Shaping a nanobody against endonuclease YncB

Our target is endonuclease YncB, a member of the thermonuclease family from Hyphomicrobiales. The sequence shown may be just one domain of the protein.

Target: MRAVNHSFSNLTFVGTALAIITLTTPAITMPICTGGDRAARQVTCIVDGDTGWERGRKWRAKGVDTPEISHADCAAEKHAGIAARDRLRELMAGGYEIEWSGARGSFGRDLVTVRLADGRDAGQVLITQGLSQPWPNDGNPWC

The binder is a nanobody, a single antibody domain with three variable loops, CDR1 to CDR3.

Starting design: EVQLVESGGGLVQAGGSLRLSCVASGIILSDGLLAWYRQPPGNERDWVATIVGSWIFYADSVKGRFTVSRDNAKNTLYLQMNSLEPEDTATYYCWDGVNKIWGQGTLVTVSS

Modelled complex:
Amino acid sequence: MRAVNHSFSNLTFVGTALAIITLTTPAITMPICTGGDRAARQVTCIVDGDTGWERGRKWRAKGVDTPEISHADCAAEKHAGIAARDRLRELMAGGYEIEWSGARGSFGRDLVTVRLADGRDAGQVLITQGLSQPWPNDGNPWC
Amino acid sequence: EVQLVESGGGLVQAGGSLRLSCVASGIILSDGLLAWYRQPPGNERDWVATIVGSWIFYADSVKGRFTVSRDNAKNTLYLQMNSLEPEDTATYYCWDGVNKIWGQGTLVTVSS
Repeated sequence: MRAVNHSFSNLTFVGTALAIITLTTPAITMPICTGGDRAARQVTCIVDGDTGWERGRKWRAKGVDTPEISHADCAAEKHAGIAARDRLRELMAGGYEIEWSGARGSFGRDLVTVRLADGRDAGQVLITQGLSQPWPNDGNPWC
Repeated sequence: EVQLVESGGGLVQAGGSLRLSCVASGIILSDGLLAWYRQPPGNERDWVATIVGSWIFYADSVKGRFTVSRDNAKNTLYLQMNSLEPEDTATYYCWDGVNKIWGQGTLVTVSS
């Protein structure tokens, strides 16, 4: 008698249940920039609510000014800046495109629009949420 | 007319609790930046907490004792204050950072 199609084992087909692993990964947010040599490493990451890197190219969101994290004038500004950064990361994780304006700001950063997959301008979304303000601006509304 | 009105302040013993309410009228409280501030007697206004959508931040002095929440159906922002200390004595203000509107404040006095 031959075992056609049978497996034994313990000779069962050890259908190891290579279980159907449903990976419920959390939604990936854009990484926060760390470390140097960002151009050489061709990083894509977020610095703060109006500054990031796209495949080693540093960009600055055009026409907006987010609250400062490192040089904040008060604790409320610092925490608004952290919220702005993390909100931008969340918005961009849903899909985006960098629209390069061809103009440069200070320190050689390219001025851009961060265009969300739904067509919204991420900088304008942050302004509507009180997480950014137009540039130029009339001071520090977070303090 | 657009305004924010705080309520729920009063006199409470140290270790007690209060819940402050901030009700908006003439606008819908946005999912944008909303905050609580406080002004202790004779001092400058201090930041207490900020809520933006699902993100919530607290000043170190209140973390673990105070909780911000909102009820969109009631157009209301809340501040639950537990384990109150005399140094929490202040006038508490809500702020809508999108519309740039302050409430008129509600006084909280914590006695020892």

The site combines helical residues of the target, from Ala75 to Glu90 and from Ile127 to Gln129, with loop residues between Gly130 and Trp142. Numbering runs sequentially along each chain, with no antibody scheme. Every structure and every shift in binding here is computed, and none has been checked by measurement. We begin with a design that cannot be placed on the target with confidence.

Trial 1. We put arginine in place of both Ser54 in CDR2 and Lys100 in CDR3. Against the starting design, this variant wins on predicted affinity. A credible pose appears, with Arg54 forming a salt bridge to the target's Glu90 and Arg100 resting against its Pro141. Arginine's long reach and flat, charged tip plausibly suit both partners, though we cannot divide the credit. Both changes carry forward.

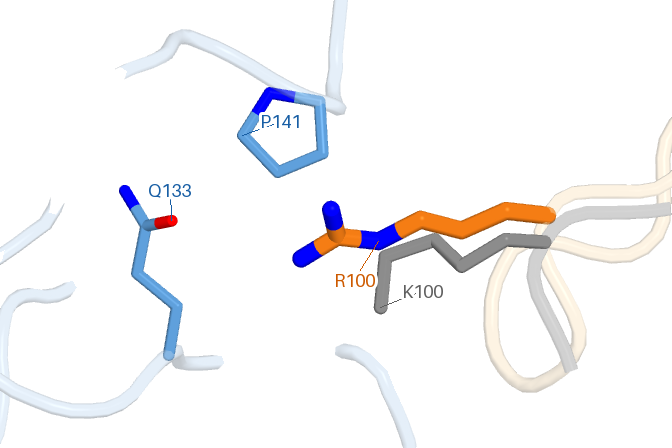
Arginine in place of Lys100 near the target's Gln133 and Pro141, with the old side chain gray, the new one orange and target residues blue. These views use one predicted model apiece and draw its polar contacts as dashes; the text goes by what most predictions agree on, which may be fewer bonds.

Trial 2. Under alanine in place of Leu33 in CDR1 and serine in place of Arg54, the interface is expected to become much weaker. Leu33 has been lying against the target's Gly130, with a backbone-to-backbone hydrogen bond to Gln129. The variant has no reliable pose. Shrinking that leucine and removing the charge that pairs with Glu90 could each contribute. The running best stands.

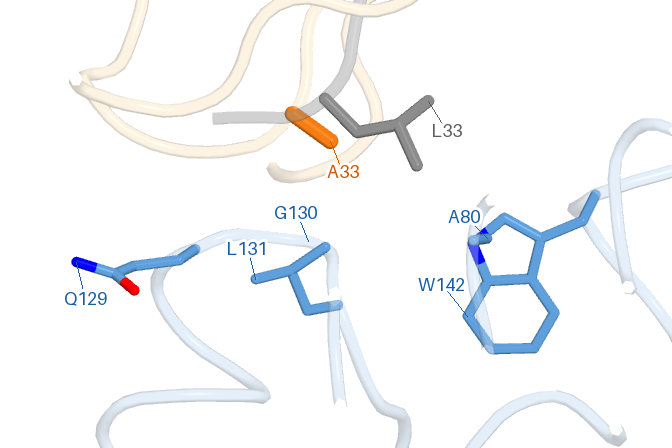
Alanine in place of Leu33, with the target's Ala80, Gln129, Gly130, Leu131 and Trp142.

Trial 3. Now take alanine in place of Leu33, glycine in place of Arg54 and leucine in place of Trp55 in CDR2. The thing to know about this set is that it weakens the predicted interaction. It alters the previous two positions and also removes the broad ring lying across the target's Asp86, Arg87 and Glu90. Again the pose is uncertain, no single change can be blamed, and we keep none.

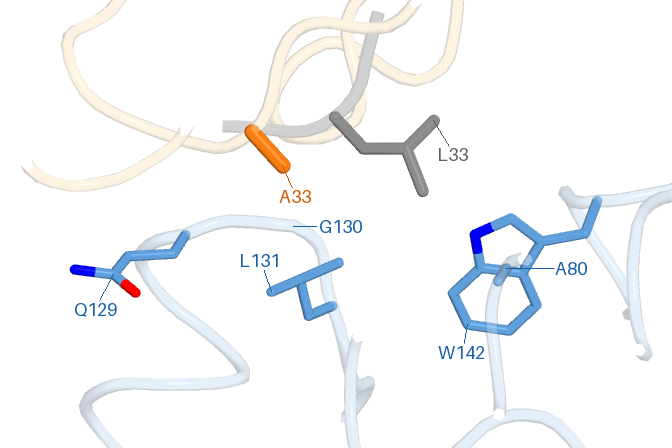
Alanine in place of Leu33, beside the target's Ala80, Gln129 to Leu131, and Trp142.

Trial 4. Next comes alanine in place of Val52 in CDR2, with leucine in place of Trp55. Computed binding is stronger than that of the running best. Val52 has been resting on the target's Leu131, whereas alanine only grazes it and Ala83. Leu55 trades tryptophan's contacts for the target's Ala83, and the binder's Leu33 now reaches Leu131. Perhaps the smaller side chains let the nonpolar surfaces settle together. We adopt both.

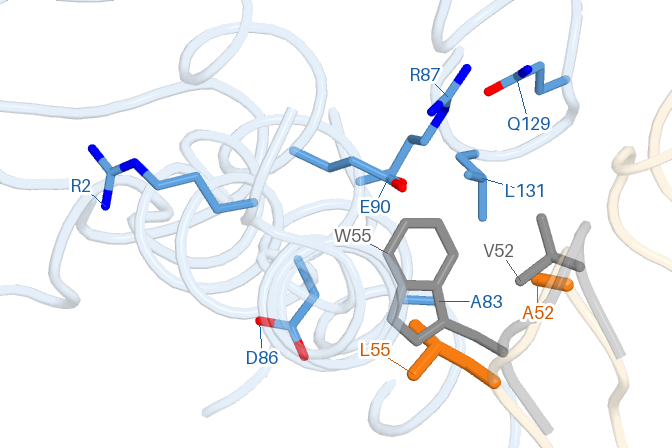
Leucine in place of Trp55 and alanine in place of Val52, near the target's Ala83, Asp86, Arg87, Glu90 and Leu131.

Trial 5. The binder receives valine in place of Leu33 and, in CDR3, alanine in place of Gly97 and leucine in place of Val98. Its modelled grip loosens greatly. The pose is different: Val33, Ala97 and Leu98 leave the target's Gln129 to Leu131 segment and sit along the helix from His79 to Ala83. The backbone bond to Gln129 goes too, and the new contacts apparently do not compensate. The running best stays.

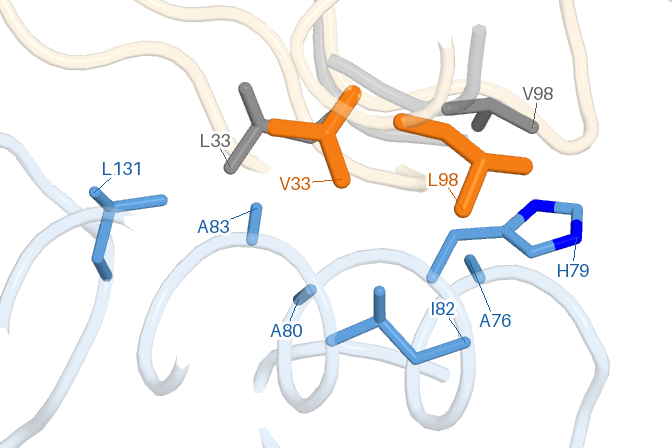
Valine in place of Leu33 and leucine in place of Val98, with the old binder laid onto the new pose near the target's His79, Ala80, Ile82 and Ala83.

Trial 6. For alanine in place of Gly97 alone, our model estimates sharply diminished binding. Glycine only brushes the target's Gly130, yet one added methyl group leaves no dependable pose. The loop may need glycine's backbone freedom or its small size, so a faint contact need not mean a position is free to vary. Glycine stays.

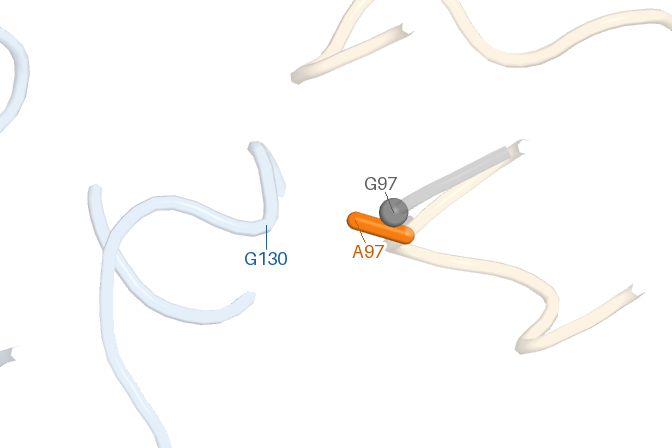
Alanine in place of Gly97, beside the target's Gly130.

Trial 7. With threonine in place of Asn99 in CDR3, the variant beats the running best on predicted affinity. Neither residue makes lasting contact with the target, so the contacts do not explain this. Threonine's branched side chain might influence the loop's shape. We carry it forward.

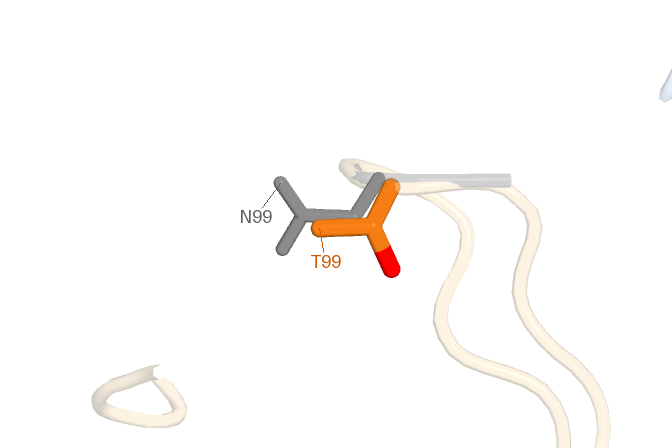
Threonine in place of Asn99, with no target residue close enough to draw.

Trial 8. Under glutamate in place of Gly32 in CDR1 and glycine in place of Arg100, the predicted interface becomes far weaker. Gly32 has been skimming the target's Gln129 and Arg100 leaning on its Pro141; now there is no trustworthy pose. Crowding at the first position and lost packing at the second are both plausible. We keep neither.

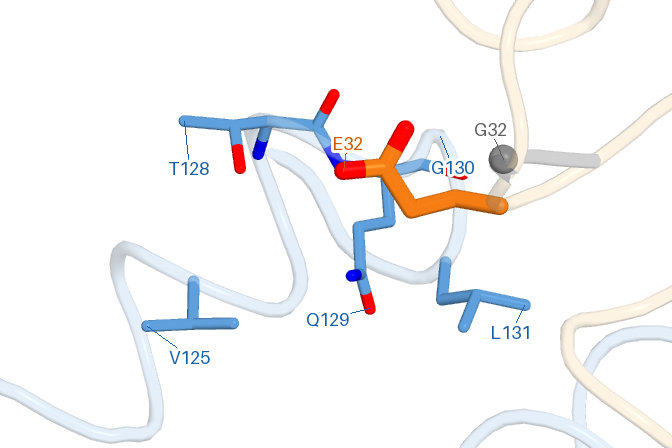
Glutamate in place of Gly32, laid onto the earlier pose near the target's Thr128, Gln129, Gly130 and Leu131.

Trial 9. What matters about histidine in place of Leu55, with leucine in place of Val98, is that the pair greatly weakens the computed interaction. His55 retains the target's Asp86 but loses Ala83, while Leu98 retains Thr128 but loses Gln129. Histidine may cover the nonpolar Ala83 less well, and leucine's shape may fit poorly where valine sat. Both are set aside.

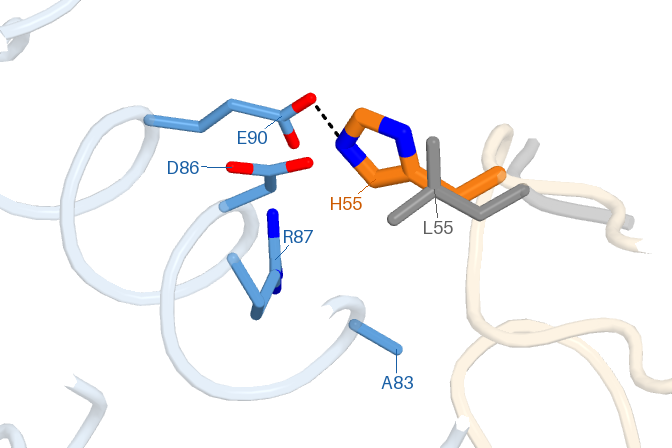
Histidine in place of Leu55, with the target's Ala83, Asp86, Arg87 and Glu90.

Trial 10. Here we assess lysine in place of Leu33, arginine in place of Leu55 and leucine in place of Phe57 in CDR2. Predicted binding falls far below that of the running best, and no clear pose remains. Leu33 has been covering the target's Ala80, Gly130 and Leu131, Leu55 its Ala83 and Asp86, and Phe57 its His79 and Ile82. Bringing charges onto largely nonpolar surface while removing a ring is probably costly. None is kept.

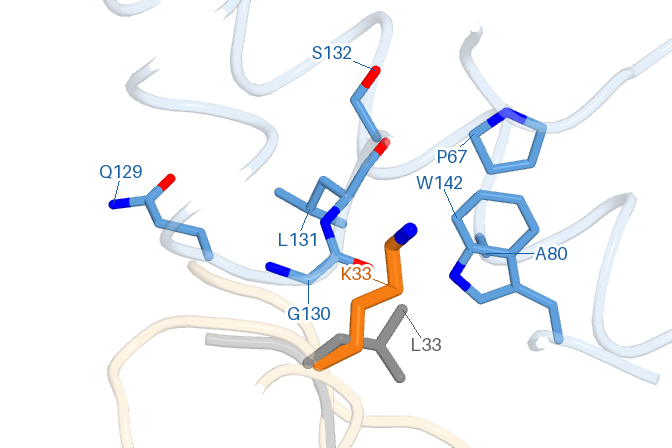
Lysine in place of Leu33, laid onto the earlier pose near the target's Ala80, Gly130, Leu131 and Trp142.

Trial 11. The binder is altered by valine in place of Arg54 and glycine in place of Arg100. Its expected hold is much looser, and it can no longer be placed reliably. Valine cannot form the salt bridge to the target's Glu90, and glycine has no side chain to lay against Pro141. This echoes the first trial, again without separating the arginines. Both arginines remain.

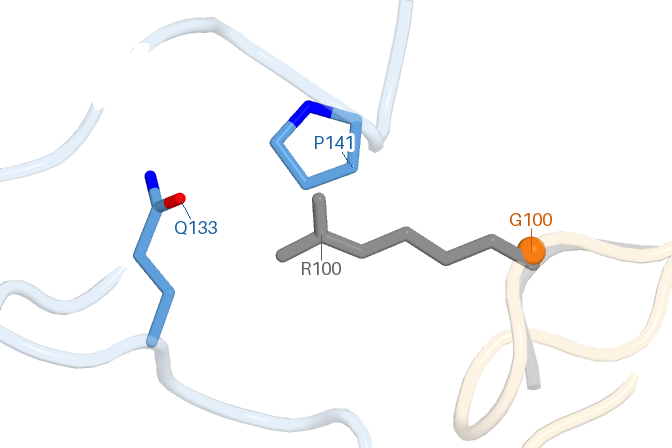
Glycine in place of Arg100, laid onto the earlier pose near the target's Gln133 and Pro141.

Trial 12. We try threonine in place of Gly32, lysine in place of Arg54 and serine in place of Gly97. Our model estimates a large drop in binding. Thr32 still only brushes the target's Gln129. Ser97 gains a hydrogen bond to the backbone of the target's Gly130 and sits against Gly130 and Trp142. But Lys54, despite its charge, loses the Glu90 salt bridge, and Leu33 loses its backbone bond to Gln129. The losses seem to outweigh the gains, and the running best holds.

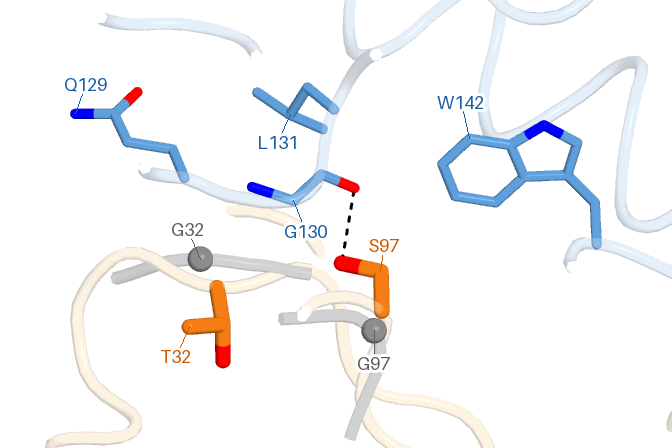
Serine in place of Gly97 and threonine in place of Gly32, near the target's Gln129, Gly130, Leu131 and Trp142.

Trial 13. Against the running best, the variant with only serine in place of Gly32 loses on predicted affinity. Both residues just graze the target's Gln129, so the contacts offer no explanation. Possibly the hydroxyl finds no useful partner. We leave serine behind.

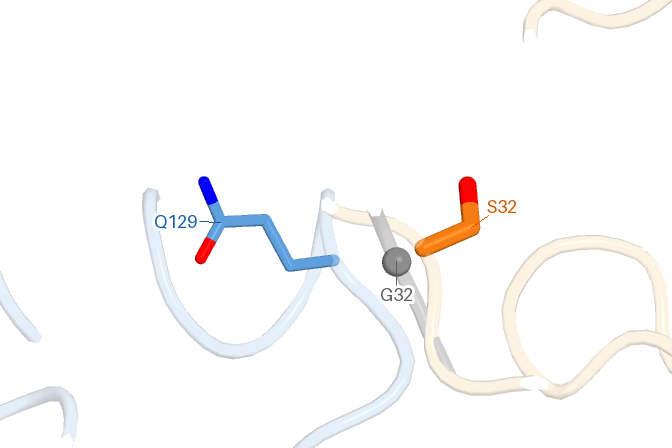
Serine in place of Gly32, beside the target's Gln129.

Trial 14. Under serine in place of Leu29 in CDR1, the interface is expected to become stronger. Neither side chain touches the target consistently, so any cause is probably indirect, perhaps a shift in how CDR1 sits. Serine carries forward.

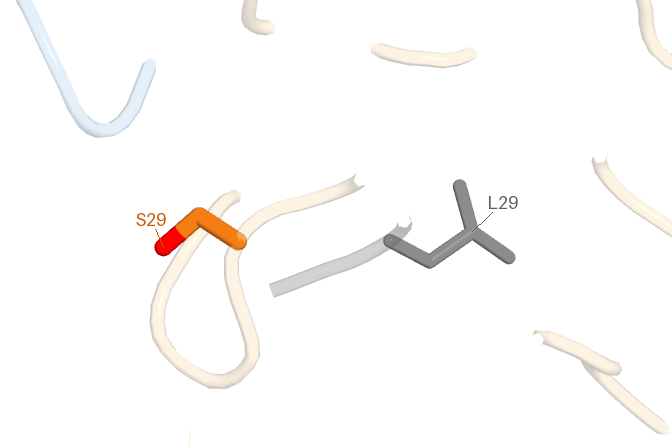
Serine in place of Leu29, with the old binder laid onto the new pose and no target residue close enough to draw.

Trial 15. The thing to know about aspartate in place of Gly32, with tyrosine in place of Arg100, is that it weakens the modelled interaction. Tyr100 preserves the hydrogen bond to the target's Gln133 and the contact with Pro141 that arginine makes by now. Asp32 lightly touches the target's Thr128 and Gln129, while the binder's Val98 loses Thr128. An unpaired charge at position 32 may be responsible, but it is not tested alone. Neither change stays.

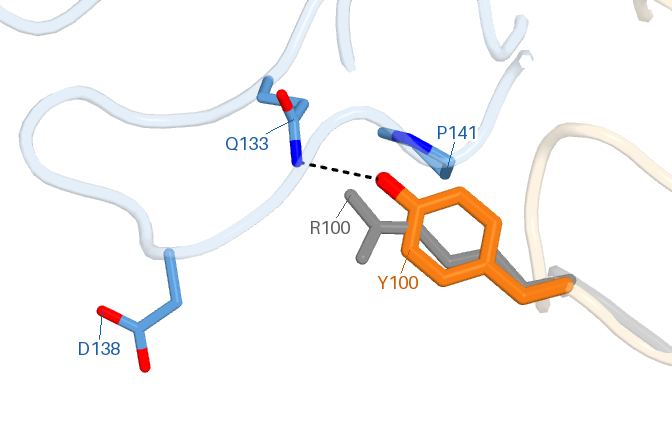
Tyrosine in place of Arg100, with the target's Gln133, Asp138 and Pro141.

Trial 16. Consider serine in place of Gly32, proline in place of Ala52 and phenylalanine in place of Leu55. Computed binding is much weaker than that of the running best. With no convincing pose, we lose the light touches of Gly32 and Ala52, along with Leu55's contact with the target's Ala83. Serine has already lowered predicted binding alone, and proline could distort CDR2, so this says little about phenylalanine. All three are dropped.

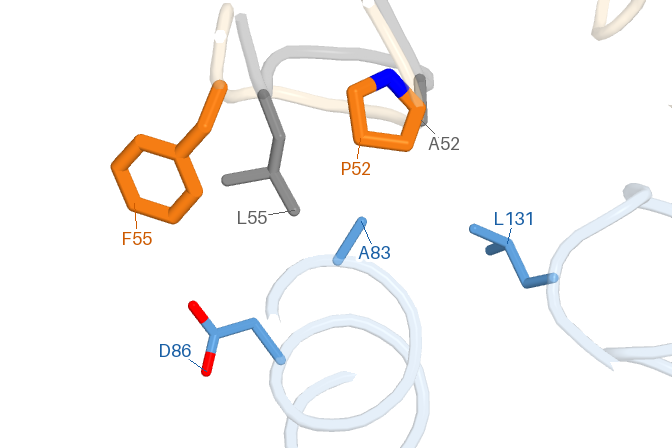
Phenylalanine in place of Leu55 and proline in place of Ala52, laid onto the earlier pose near the target's Ala83, Asp86 and Leu131.

Trial 17. The binder takes alanine in place of Gly32, tyrosine in place of Leu55 and alanine in place of Val98. Its predicted grip tightens. Ala32 now rests against the target's Gln129. Where leucine met only the target's Ala83, Tyr55 spans Ala83, Asp86, Arg87 and Glu90, hydrogen bonding to Glu90 and the backbone of Asp86. Ala98 trades valine's packing against Thr128 and Gln129 for light contact from Ile127 to Gly130. A ring with a hydroxyl seems well suited to this partly charged helix, though the credit belongs to the set. We keep all three.

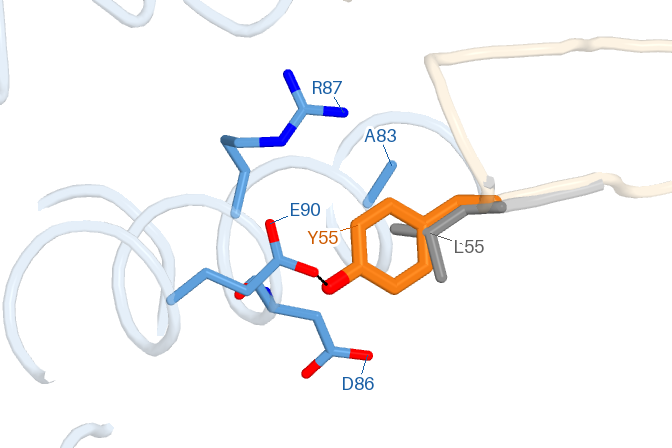
Tyrosine in place of Leu55, with the target's Ala83, Asp86, Arg87 and Glu90.

That gives our best design overall, with a confidently modelled interface and far stronger predicted binding than the start.

Final design: EVQLVESGGGLVQAGGSLRLSCVASGIISSDALLAWYRQPPGNERDWVATIAGRYIFYADSVKGRFTVSRDNAKNTLYLQMNSLEPEDTATYYCWDGATRIWGQGTLVTVSS

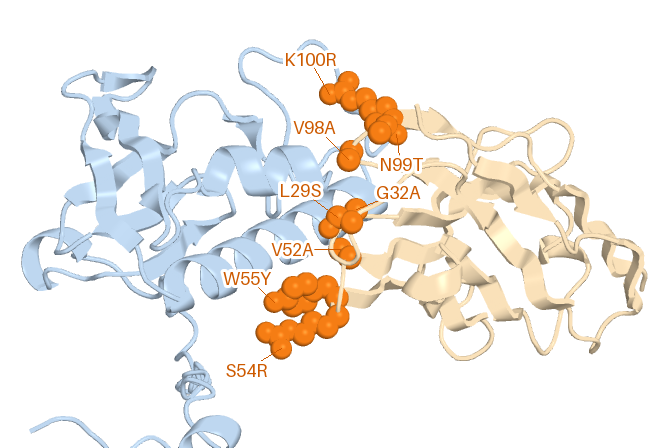
The whole final complex, with the target pale blue, the binder pale orange and side chains that differ from the start as orange spheres.

So what does this target want? Along its long helix, the predictions favor a binder with arginine at 54 for Glu90, tyrosine at 55 to pack and hydrogen bond, and the ring of Phe57 over His79 and Ile82. Around the target's Gln129 to Leu131, they favor nonpolar leucine at 33, with its backbone bond, small alanines at 32, 52 and 98, and glycine at 97. Arginine at 100 supplies the reach for the target's Gln133 and Pro141, while Ser29 and Thr99 appear to help indirectly.

Unchanged binder residues complete the modelled interface. Asp31 meets the target's Arg87 and Gln129, Trp47 covers its Ala75, Ala76 and His79, Trp95 lies against Pro141 and Trp142, and Tyr37 hydrogen bonds to the backbone of Trp142.

The predictions argue most directly against alanine at 97 and serine at 32, each tested alone. From combined changes, they also discourage other polar or charged residues at 32, shrinking or charging Leu33, leucine at 98, and giving up either arginine.